The target was an EthD domain-containing protein.

Target sequence: MYRLLVMYHQPADTAAFDKHYYNVHLPLAAKIPNTRTLSVSKTGLDKLTNNDNYYLIAQMEWDSKDAMTKALQTPEGIASHDDFVAFAGDRVTMIGYEVSAVEPGSGA

Starting minibinder sequence: SVVIMNEAEQEEARAEMAVLARKMARISAKLKKVNSKLYFRFINQDDGDEEKQARLEEELARLEGEFSPLSARYMELKRILEQNQ

Predicted structure:
Amino acid sequence: MYRLLVMYHQPADTAAFDKHYYNVHLPLAAKIPNTRTLSVSKTGLDKLTNNDNYYLIAQMEWDSKDAMTKALQTPEGIASHDDFVAFAGDRVTMIGYEVSAVEPGSGA
Amino acid sequence: SVVIMNEAEQEEARAEMAVLARKMARISAKLKKVNSKLYFRFINQDDGDEEKQARLEEELARLEGEFSPLSARYMELKRILEQNQ
Repeated sequence: MYRLLVMYHQPADTAAFDKHYYNVHLPLAAKIPNTRTLSVSKTGLDKLTNNDNYYLIAQMEWDSKDAMTKALQTPEGIASHDDFVAFAGDRVTMIGYEVSAVEPGSGA
Repeated sequence: SVVIMNEAEQEEARAEMAVLARKMARISAKLKKVNSKLYFRFINQDDGDEEKQARLEEELARLEGEFSPLSARYMELKRILEQNQ
């Protein structure tokens, strides 16, 4: 499984960011094919140790890195990226990585 | 803490924010281009041309170094003006 984190930096106008993100960007991102999961952070991030100025974190997952790259190269993936660039492409950190499931310990 | 500003100081702060916004807009356009180039190299799995990758990463770091202090000052002034509304 391959995961993409999209970490948006603090916007100058949070109301304008939220309006566009929830009404325009998320509907476009939801159309990207073969996505296992799409999730978005709720209101407020708890910043326990560092002081990086992140505002919202989105997460997407695909079966593999190849599945992700194919999905992002579709018309739906391109449309989502074009919108992303227009409203937030200057203030974002994107990180991709392979994910392994680890069974949580029992009896802790 | 609250910073108190009289009307003249508030007008000076708005003028400074306008200058910062113009500088930030020019840098923002360049950030978008560099981030888009890095993004498309990644999704196309373009592993070649390590010099191009390094130049893009250097340019990104340079642009972020220019942008961050302007953004911090802009947001500080915005916060102070909102407290004086």

Every structure and outcome below reflects a computed prediction of the interface rather than a laboratory measurement.

## Candidate 1: E7K

When E7K was modeled in the binder's first helix, the complex was about as stable as with the starting design. Neither glutamate nor lysine made a steady contact with the target, which probably explains why reversing the charge mattered so little. Binder Y39 picked up a contact with target L72, but the substitution was not kept.

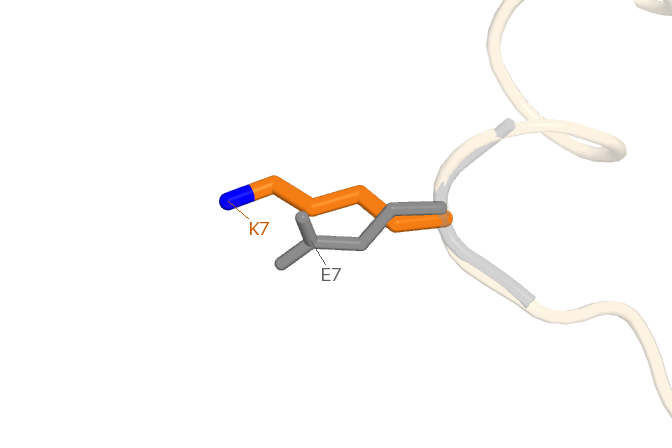
E7K, with the old side chain in gray and the new one in orange; target residues, blue in close-ups, were too distant to be drawn. These views use one predicted model apiece and draw its polar contacts as dashes; the text goes by what most predictions agree on, which may be fewer bonds.

## Candidate 2: M75I

Predicted binding after M75I, in the second helix, was better than that of the starting design. Methionine had rested against Q10 in a target loop, whereas isoleucine touched both Q10 and A12. Binder Y74 and K78 also settled against A12, although K78 lost its hydrogen bond to that residue's backbone, and binder Y39 met target L72. The branched side chain may have fitted this loop better. M75I was carried forward.

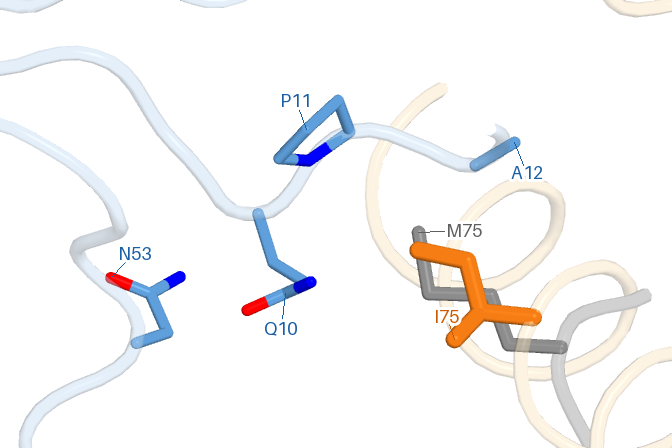
M75I beside target Q10, P11, A12 and N53.

## Candidate 3: L31N

L31N, in the first helix, appeared to leave predicted affinity far lower than that of the best design so far. Asparagine lay against target D90 as leucine had, but binder Y74 lost target A12, and binder I75 lost both Q10 and A12. A hydrophobic side chain here may have helped hold the helices in position, a job that a polar amide would do poorly. Leucine stayed.

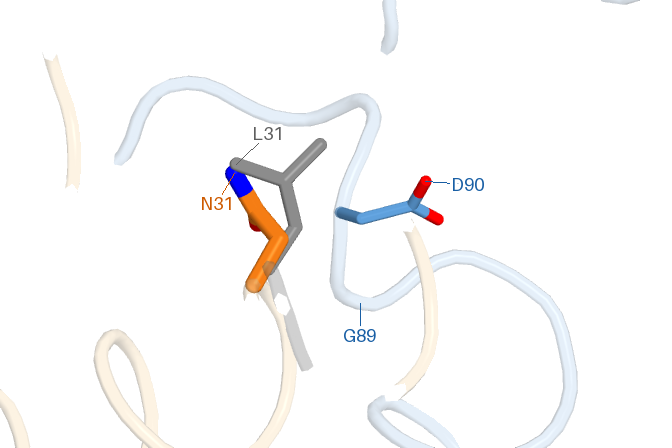
L31N near target G89 and D90.

## Candidate 4: K32W

Once K32W was made in the first helix, the predicted interaction was severely undermined. Lysine had lain along target V85, G89 and D90 and hydrogen-bonded to the backbone of A86. With tryptophan, the binder could not be placed reliably, so there were no new contacts to interpret. A rigid, bulky ring plausibly could not replace a flexible chain with a hydrogen-bonding tip. The substitution was dropped.

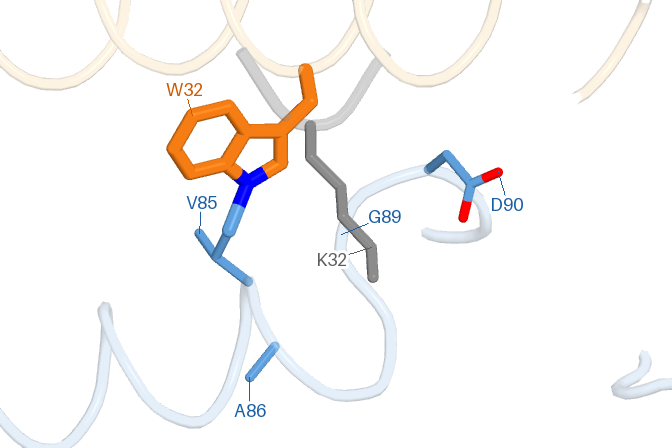
K32W with target V85, A86, G89 and D90.

## Candidate 5: S71D

With S71D in the second helix, binding was expected to be better than for the best design so far. Serine had had no steady partner on the target, while aspartate formed a salt bridge with target R91. Binder F67, already against R91, now reached target D90 too. Pairing a carboxylate with the positively charged arginine was the likely source of the gain, and S71D joined M75I.

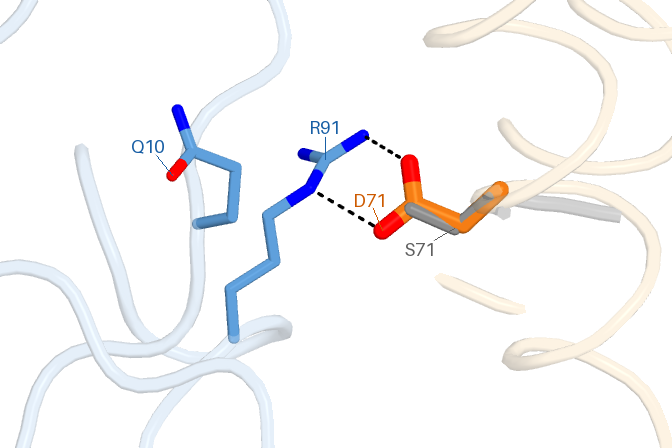
S71D alongside target Q10 and R91.

## Candidate 6: N44S

N44S, at the end of the first helix, was evaluated for its effect on binding, and the prediction was neutral. Asparagine had hydrogen-bonded to target Q73, which the shorter serine only grazed. That bond apparently contributed little, as often happens when water can satisfy the same polar groups. N44 was retained.

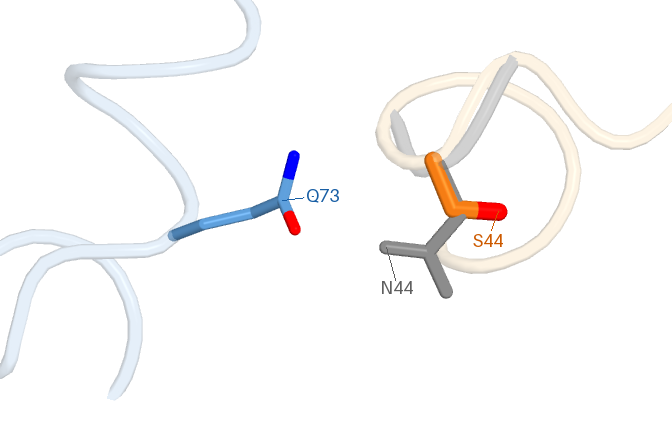
N44S next to target Q73.

## Candidate 7: F67H

When F67H was modeled in the second helix, the complex was destabilized. Phenylalanine had packed against target D90 and R91, but histidine scarcely reached either. Even charged residues offer carbon atoms for packing, and the smaller, more polar ring probably covered them less well. The design kept F67.

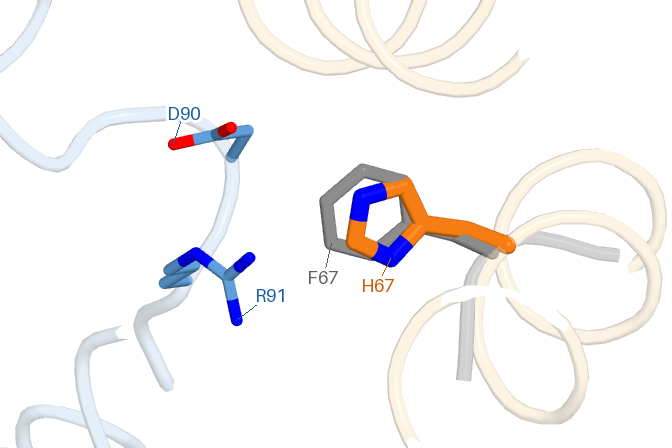
F67H with target D90 and R91.

## Candidate 8: K78F

After K78F, in the second helix, computed binding surpassed that of the best design so far. Both side chains lay against target A12 and D13, so the gain involved no new partner. A broad nonpolar ring may have covered the alanine and the adjoining loop better than a flexible lysine, even at the cost of a positive charge near D13. K78F was carried forward with M75I and S71D.

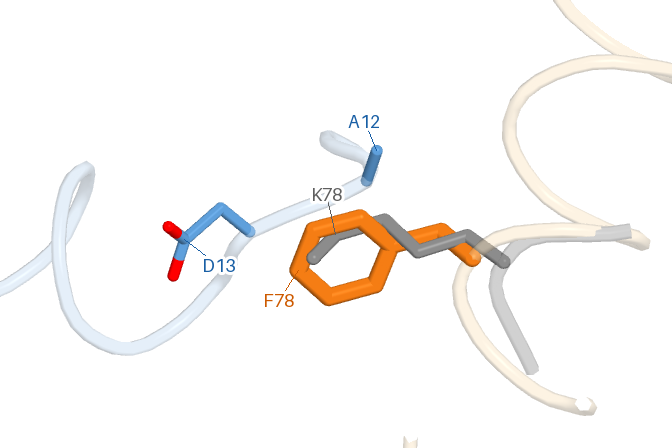
K78F beside target A12 and D13.

## Candidate 9: N44Y

N44Y seemed to leave predicted affinity about where it was. Tyrosine leaned against target Q73 in place of asparagine's hydrogen bond. Together with the serine result, this suggested that binder position 44 tolerated very different sizes and did not depend on that bond. The substitution was not adopted.

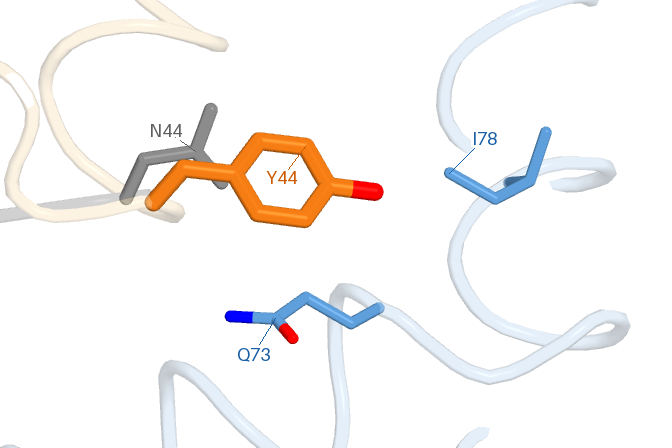
N44Y near target Q73 and I78.

## Candidate 10: L31S

Once L31S was introduced, the modeled interaction was greatly weakened. Serine only brushed target D90, where leucine had packed. Binder S28 also lost its packing against D90, and binder K32 no longer lay along target G89 and D90. Both polar replacements had now fared badly, suggesting that leucine's nonpolar bulk supported contacts beyond its own. L31 remained.

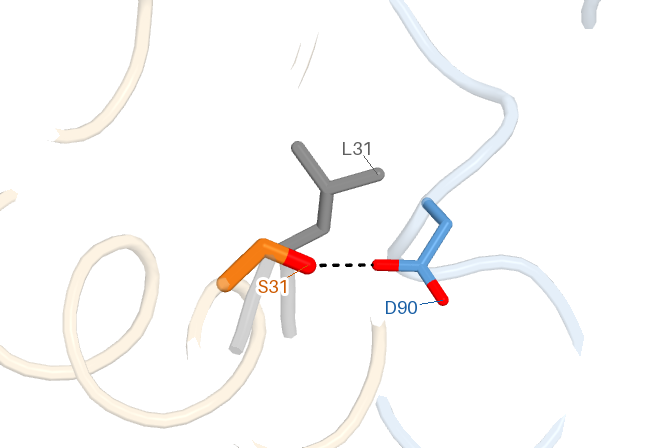
L31S next to target D90.

## Candidate 11: F78E

With F78E, binding was predicted to be much poorer. The ring had covered target A12 and D13, whereas glutamate found no steady partner. Binder Y74 and I75 also came away from A12, and binder F67 from target D90. Losing nonpolar surface while bringing a negative charge toward D13 probably loosened the second helix from the target. F78 was kept.

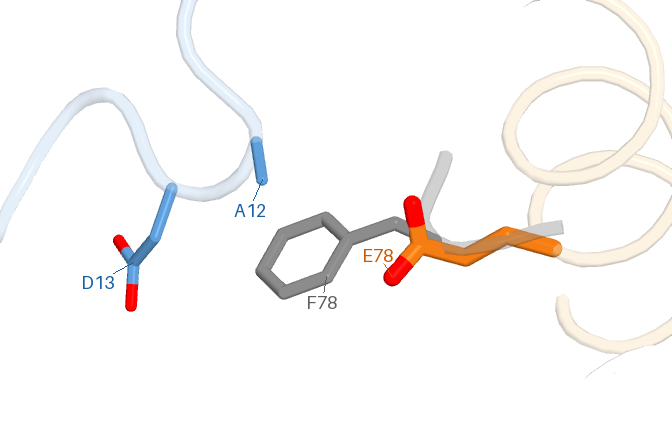
F78E with target A12 and D13.

## Candidate 12: I75R

The computed effect of I75R on binding was neutral. Arginine preserved isoleucine's contacts with target Q10 and A12 and added P11. Its long carbon stem may have supplied comparable packing, so a charged residue could be accommodated at this binder position. With no clear gain, isoleucine stayed.

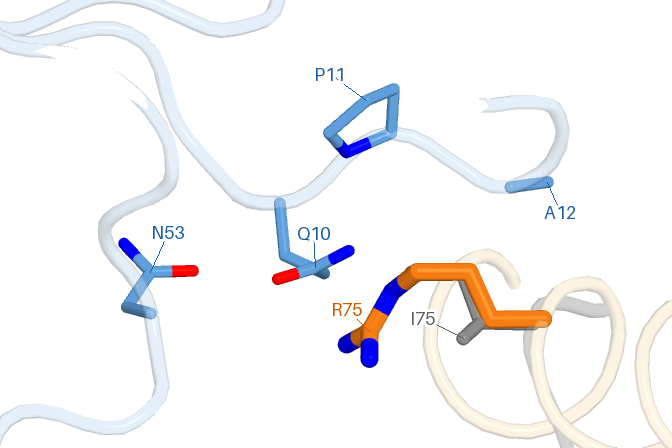
I75R alongside target Q10, P11, A12 and N53.

## Candidate 13: A54E

When A54E was modeled early in the second helix, the complex was essentially unaffected. Neither alanine nor glutamate steadily touched the target, so the added charge presumably had nothing there to attract or repel. The best design so far was unchanged.

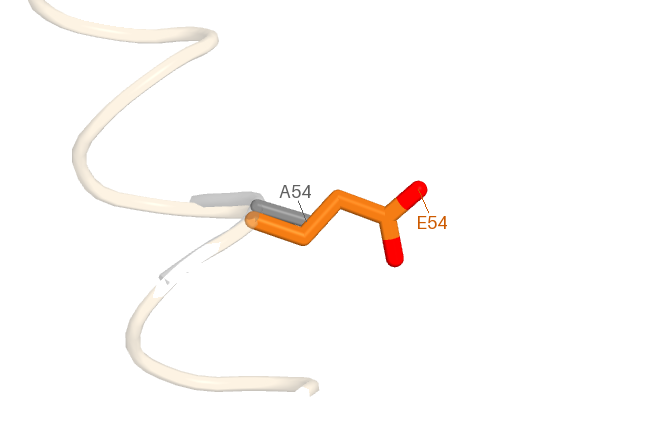
A54E, with no target residue near enough to be drawn.

## Candidate 14: S28Y

Predicted binding after S28Y, in the first helix, was far worse than that of the best design so far. Serine had sat against target D90 and hydrogen-bonded to it. Tyrosine packed against target G89 and D90 but bonded instead to the backbone of V85, and binder D71 gained packing against target R91. Meanwhile, binder K32 lost its hydrogen bond to the target's A86 backbone and its packing against G89 and D90. The large ring seemed to have made its own contacts at the expense of more useful ones, and it was not kept.

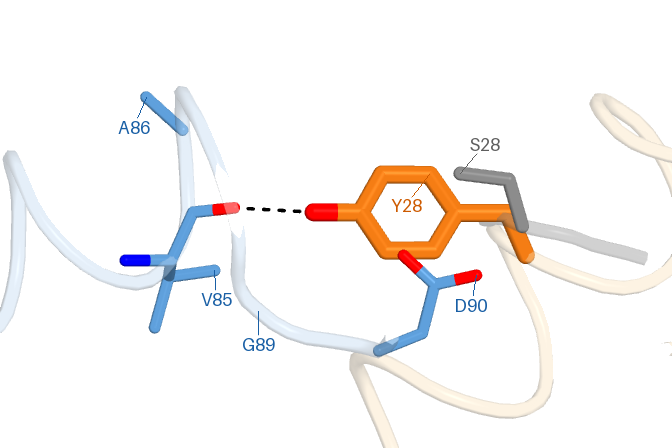
S28Y with target V85, A86, G89 and D90.

## Candidate 15: S28K

S28K appeared to leave computed affinity much lower. Lysine still touched target D90, but it lacked serine's hydrogen bond and placed a positive charge near target R91. Binder K32 again lost target G89 and D90, and binder Y39 lost target L72. Repulsion may have contributed, although greater size and the missing D90 bond were what lysine shared with tyrosine. S28 was retained.

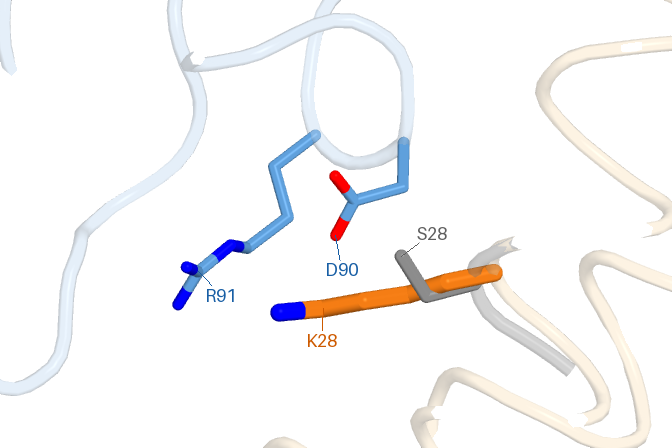
S28K near target D90 and R91.

## Candidate 16: I75M

Once I75M restored the original residue, the predicted interaction was weakened. This time methionine touched both target Q10 and A12, just as isoleucine did, so the contacts did not explain the difference. The result did show that the preference for isoleucine over methionine persisted with binder D71 and F78 present. I75 stayed.

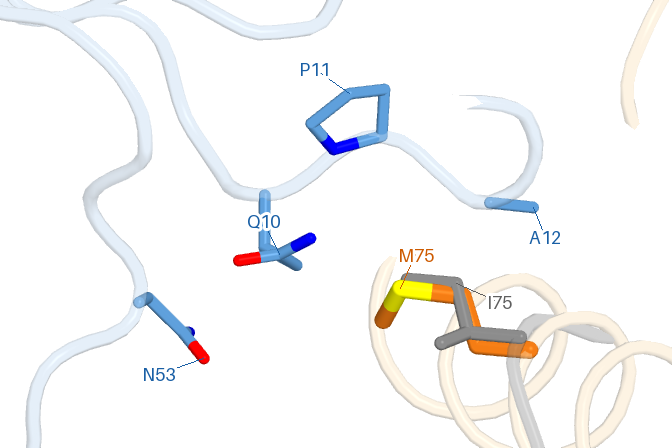
I75M beside target Q10, P11, A12 and N53.

## Candidate 17: I43L

With I43L, near the end of the first helix, binding was expected to be comparable to that of the best design so far. Isoleucine had packed against target L72 and made a backbone hydrogen bond to Q73; leucine lay against target T69, L72 and Q73. Binder N44 lost its bond to Q73, and binder Q45 lost both its bond and its packing with T69. Broader packing may have offset the lost polar contacts. The substitution was not carried forward.

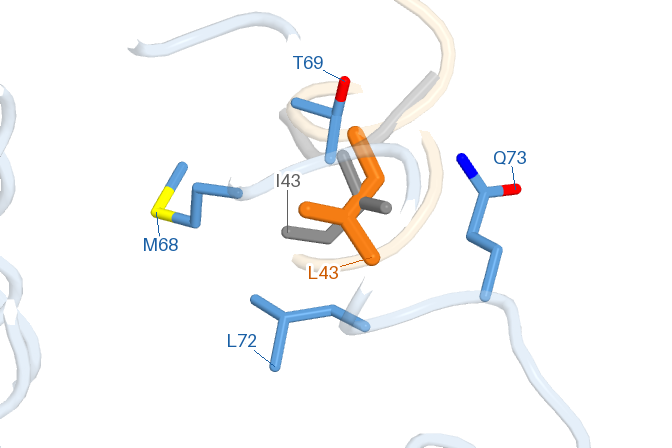
I43L with target M68, T69, L72 and Q73.

## The final design

The best design overall was candidate 8, which combined M75I, S71D and K78F. It was predicted to bind far better than the starting design, and its interface was modeled with confidence.

Final sequence: SVVIMNEAEQEEARAEMAVLARKMARISAKLKKVNSKLYFRFINQDDGDEEKQARLEEELARLEGEFSPLDARYIELFRILEQNQ

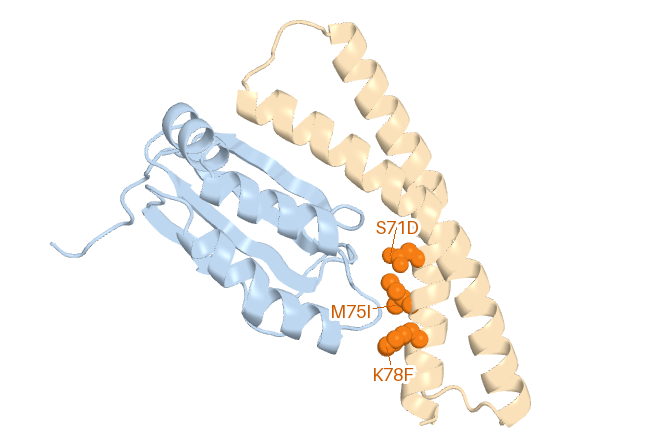
The whole final complex, with the target in pale blue, the binder in pale orange and the side chains changed by M75I, S71D and K78F as orange spheres.

## What the target wanted from a binder

Around the target's G89, D90 and R91 loop, the predictions favored a small hydrogen-bonding serine at binder position 28, a hydrophobic leucine at 31 and a flexible lysine at 32. From the second helix, they favored a nonpolar aromatic ring at 67 and an aspartate at 71 to pair with R91. Against the target loop from Q10 to D13, they favored phenylalanine at binder position 78, and isoleucine or arginine over methionine at 75.

Binder Y39, F40, F42 and I43 covered a further patch that included target Y2, M68, L72, H81 and M94, while binder N35 and Q45 supplied hydrogen bonds. Of these, only position 43 was varied, and it accepted leucine. The substitutions tried at binder positions 7, 44 and 54 made little difference.

The predictions argued most strongly against large side chains at binder position 28, small polar ones at 31, tryptophan at 32 and a negative charge at 78, and less severely against histidine at 67.